# Substitutions in a minibinder against a Flavobacterium TonB domain protein

The target was a TonB C-terminal domain-containing protein from Flavobacterium.

Target sequence: MKKFFTFLVLLVSFAGFSQLGGEDEVYLGGEITNPKFQGGDVTNFHKYVREHFDMSKLEKPGKMVATFTVSETGTIENLRLTEFIGPTSAQEFIKIIKAAPKWEPAKKAGKPYAIKITLPLVFQKG

Starting binder: SKRKRLKLYLEYNDGKVTAYLYTVEVDEDGEEEEEEEEEVLSSSDLDEEFLYTLKIIYEYVEKVNQ

All structures and effects on binding described here were a model's predictions, not measurements.

1. The first candidate combined D45G and L46F in a binder loop. Asp45 had no lasting target contact, while Leu46 packed against the target's Gln91 and Ile94 and made a backbone hydrogen bond to Gln91. The pair was predicted to strengthen binding and was kept. Phe46 touched the same residues without the hydrogen bond, and Gly45 touched none. The contacts offered no clear explanation.

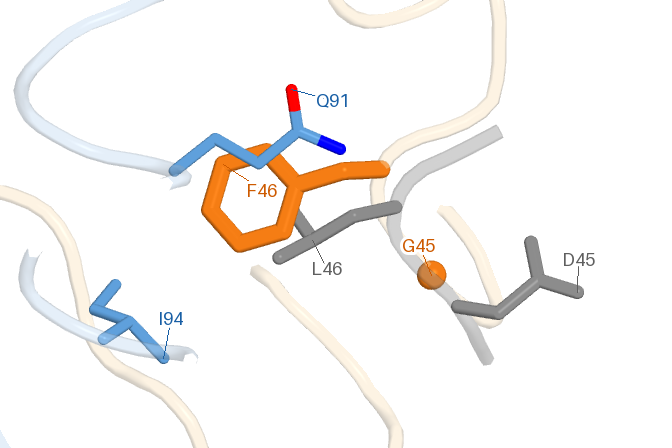
L46F and D45G near target Gln91 and Ile94, with old side chains gray, new ones orange and target residues blue. These views use one predicted model apiece and draw its polar contacts as dashes; the description keeps to bonds found in a majority of the models.

2. L10Y and E11L altered the binder's first strand. Leu10 shared a backbone hydrogen bond with target Leu81 and packed against Leu81 and Phe84; Glu11 formed a salt bridge with Arg80. This candidate was predicted to bind far more weakly and was dropped. The model could not place it reliably. A bulky, polar tyrosine may have crowded the hydrophobic contact, the lost charge may have mattered, or both.

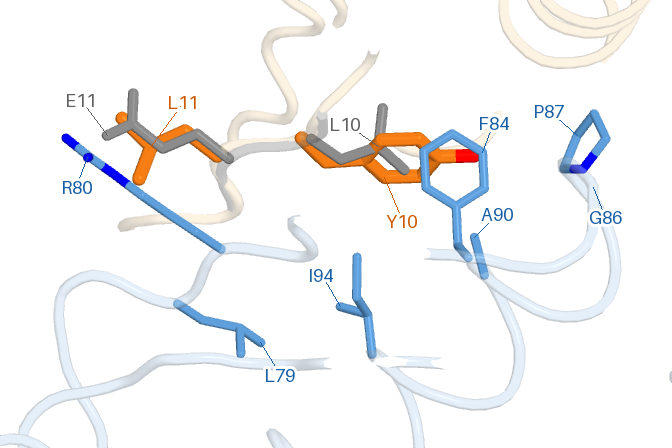
L10Y and E11L overlaid on the earlier pose, near target Leu79, Arg80, Phe84 and Ile94.

3. In the binder's helix, L51I and L54V replaced two leucines that rested on target Pro87, with Leu51 also reaching Gln91. Together they were expected to reduce affinity and were discarded. Ile51 retained only Pro87, while Val54 touched Pro87 and Phe84. Both new side chains branch close to the backbone, which suits a helix less well and may have worsened the fit.

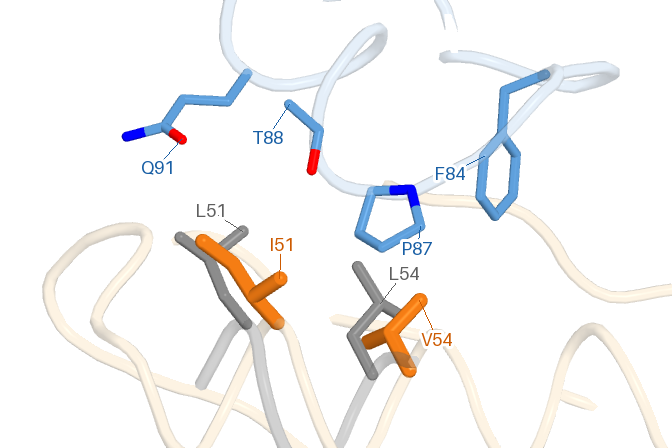
L51I and L54V beside target Phe84, Pro87, Thr88 and Gln91.

4. Next came L8N and K55Q. Leu8, on the binder's first strand, lay against target Phe84, and the helix residue Lys55 against Pro87. The combination was predicted to be very harmful and was rejected. Both new residues kept those neighbors, but the binder shifted on the target. Polar asparagine was probably a poor partner for the aromatic ring, although this candidate did not separate the two substitutions.

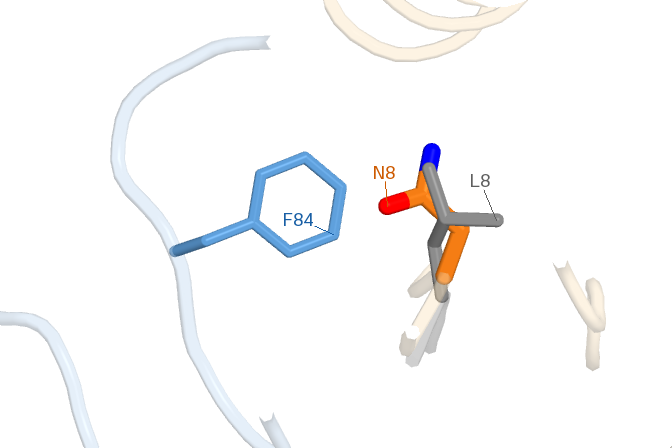
L8N beside target Phe84.

5. Y12E changed a binder strand residue that packed against target Leu79, Ile94 and Lys98 and shared a backbone hydrogen bond with Leu79. The candidate was predicted to bind more tightly and became the best design so far. Glu12 gave up the packing on Leu79, kept the other contacts and added a salt bridge to Lys98. Pairing opposite charges was the likely benefit, though binder Tyr58 also gained a hydrogen bond to target Lys60.

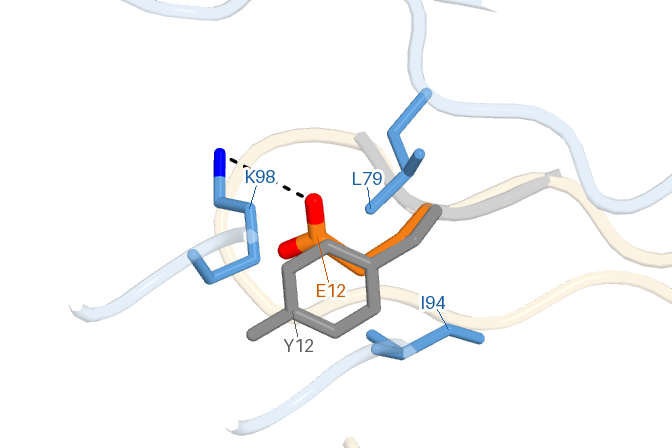
Y12E among target Leu79, Ile94 and Lys98.

6. Y22Q was paired with K55R. Tyr22, on the binder's second strand, had no regular target contact, and Lys55 now only grazed Pro87. These substitutions were expected to enhance affinity, and both were carried forward. Gln22 stayed clear of the target, while Arg55 packed against Pro87 and formed a salt bridge with Glu59. Arginine's reach may have helped, but an indirect effect of Gln22 was also possible.

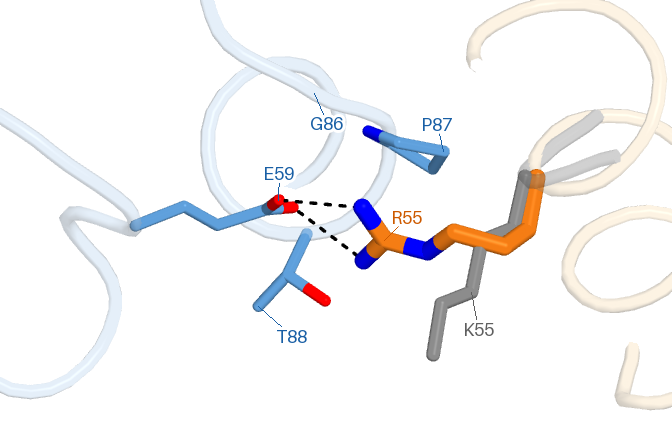
K55R near target Glu59, Gly86, Pro87 and Thr88.

7. E12D shortened the binder's acidic partner for target Lys98, and F46L restored leucine where phenylalanine had packed against Gln91 and Ile94. Binding was predicted to be essentially unchanged, and neither was adopted. Asp12 preserved the salt bridge and backbone hydrogen bond and also packed against Leu79; Leu46 kept both neighbors. Unless two effects cancelled, either acid served at position 12 and either hydrophobic residue at 46.

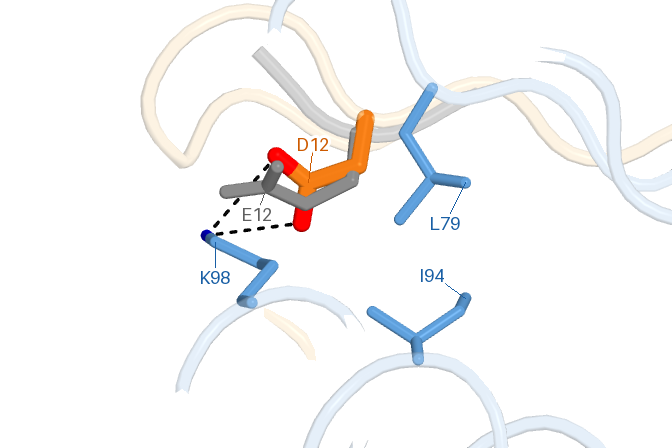
E12D among target Leu79, Ile94 and Lys98.

8. Glu32, on the binder's third strand, made no persistent target contact. Its substitution, E32I, was predicted to be harmless but brought no gain and was set aside. Isoleucine likewise stayed off the target, so its hydrophobic surface presumably had nothing there to pack against.

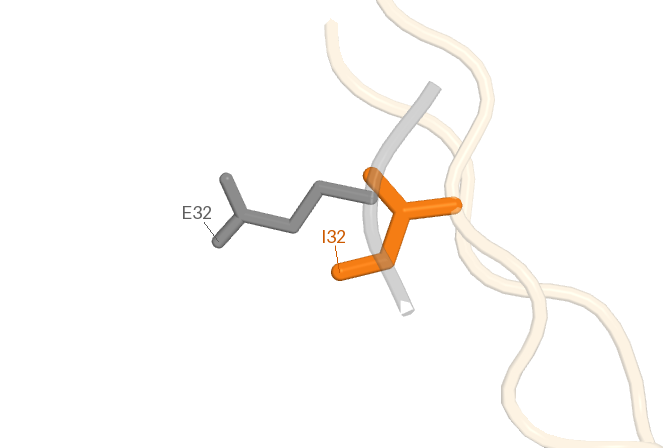
E32I, with no target residue near enough to be drawn.

9. E34Q removed a charge from the same strand, at another position without a stable target contact. The candidate was predicted to bind about as tightly as the best design so far, which stayed in place. Gln34 found no steady partner either, suggesting that this charge mattered little to recognition.

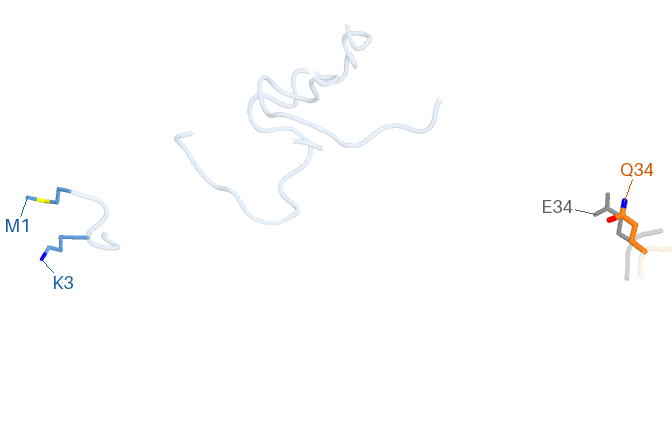
E34Q with target Met1 and Lys3.

10. R55S cut back the binder arginine that paired with target Glu59 and leaned on Pro87. No appreciable change in affinity was predicted, and arginine was retained. Ser55 lost the salt bridge and only brushed Pro87, while binder Glu11 gained packing against Arg80. The bridge therefore seemed dispensable, which cast doubt on it as the explanation for candidate 6.

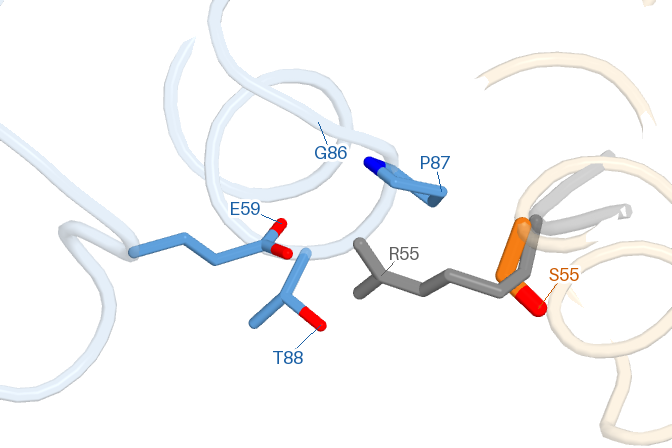
R55S near target Glu59, Gly86, Pro87 and Thr88.

11. L51Q put a polar side chain where the binder's Leu51 rested on target Pro87. It was predicted to be neither helpful nor harmful and was not kept. Gln51 left Pro87 and lightly touched Gln91, and binder Glu11 again packed against Arg80. Hydrophobic contact from position 51 appeared to be optional.

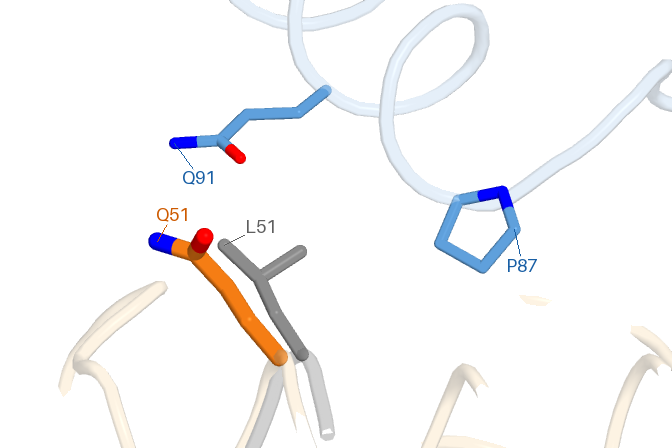
L51Q beside target Pro87 and Gln91.

12. L8K placed a positive charge at the binder position that packed against target Phe84. This single substitution was predicted to weaken binding severely and was abandoned. No trustworthy bound arrangement emerged. Together with candidate 4, the result suggested that position 8 needed a hydrophobic side chain, since burying a charged or polar group strips away water without replacing its hydrogen bonds.

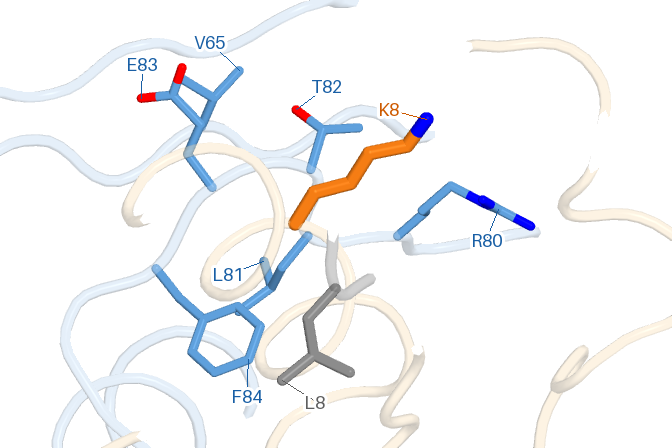
L8K overlaid on the earlier pose, near target Val65, Arg80, Leu81 and Phe84.

13. Y9R and Y58N replaced two binder tyrosines. Tyr9 packed against target Thr82; Tyr58 stretched from the helix across Phe84, Ile85, Gly86 and Pro87 and hydrogen-bonded to the Gly86 backbone. The candidate was predicted to bind more weakly and was dropped. The binder moved, and small Asn58 only skimmed those residues. Arg9 still touched Thr82 but lay near the like-charged Arg80, which lost its salt bridge to binder Glu37 while gaining packing from Glu11. Lost aromatic coverage and charge repulsion were both plausible causes.

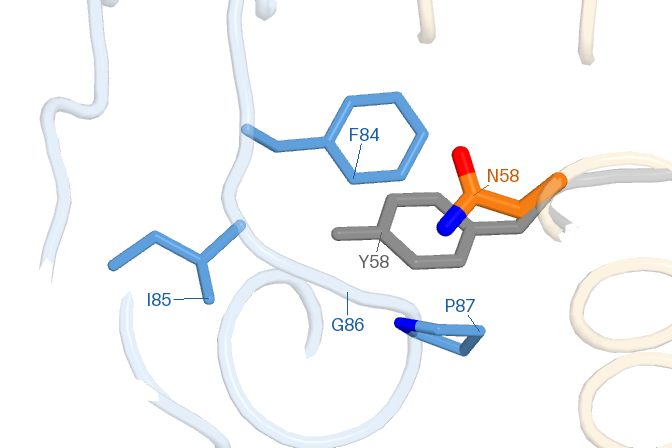
Y58N beside target Phe84, Ile85, Gly86 and Pro87, with the old binder overlaid on the new pose.

14. E32L and L51M revisited the binder's Glu32, which lay off the interface, and Leu51, which touched target Pro87. They were predicted to leave binding about the same and were not taken up. Leu32 remained out of contact, while flexible Met51 reached both Pro87 and Gln91. That extra contact apparently added little.

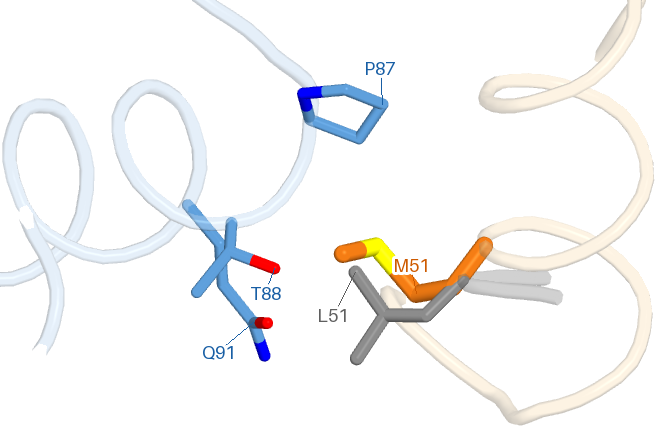
L51M beside target Pro87, Thr88 and Gln91.

15. L51K and E62F altered two binder helix residues: Leu51 on target Pro87, and Glu62, which formed a salt bridge with Lys60. The pair was expected to have little effect on affinity and was passed over. Lys51 packed against and hydrogen-bonded to Gln91, whereas Phe62 made no lasting contact. Binder Phe46 gained packing on Ala90 and a backbone hydrogen bond to Gln91, and Tyr58 lost Ile85. Gains and losses may have balanced, or all may have been minor.

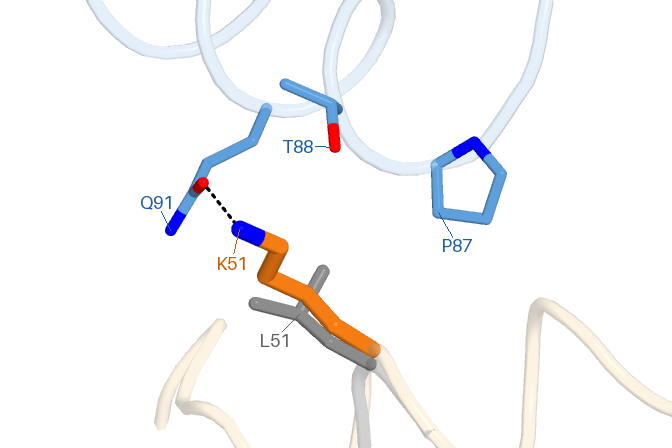
L51K beside target Pro87, Thr88 and Gln91.

16. E37W and R55M each replaced a charged binder residue. Glu37, in a loop, formed a salt bridge with target Arg80; Arg55 formed one with Glu59 and packed against Pro87. The combination was predicted to be harmful and was rejected. Trp37 lay against Arg80 and Met55 against Pro87, with both bridges gone. Because serine had been tolerated at position 55, losing the acid beside Arg80 was the likelier cause, though it was never tested alone.

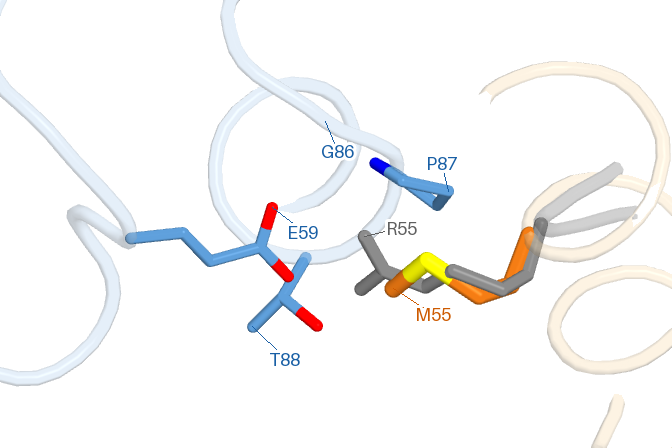
R55M near target Glu59, Gly86, Pro87 and Thr88.

The best design overall was candidate 6, carrying Y12E, Y22Q, D45G, L46F and K55R. It was predicted to bind far more tightly than the starting binder, with a confidently modelled interface.

Final binder: SKRKRLKLYLEENDGKVTAYLQTVEVDEDGEEEEEEEEEVLSSSGFDEEFLYTLRIIYEYVEKVNQ

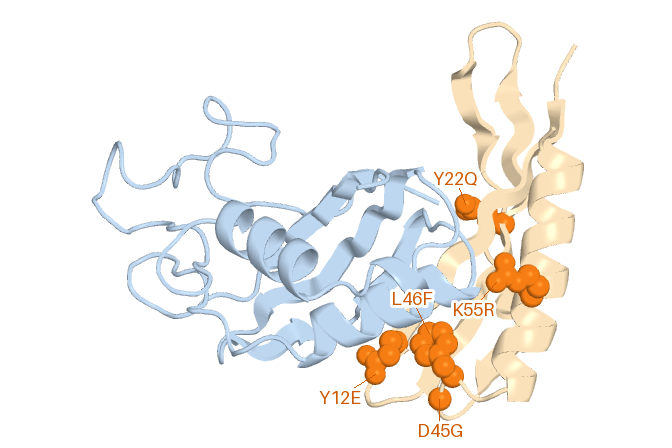
The final complex, with the target pale blue, the binder pale orange and side chains that differ from the start as orange spheres.

The predictions favored a binder strand joined to the target's strand by backbone hydrogen bonds, from position 10 to Leu81 and position 12 to Leu79. The best-supported side-chain preferences were a hydrophobic residue such as leucine at 8, against target Phe84, and an acid at 12, facing Lys98. Evidence from paired substitutions also favored keeping binder Leu10 against Leu81 and Phe84, Leu54 against Pro87, Tyr58 across target residues 84 to 87, and Glu11 and Glu37 beside Arg80. Phenylalanine or leucine suited position 46, against the target's Gln91 and Ile94.

Binder positions 32, 34, 51, 55 and 62 each accepted a change in chemistry with little predicted effect. The predictions argued most strongly against polar or charged residues at position 8. Less certainly, they disfavored extra bulk at 10, shorter side chains at 54 or 58, and removing acids or adding positive charge near the target's Arg80.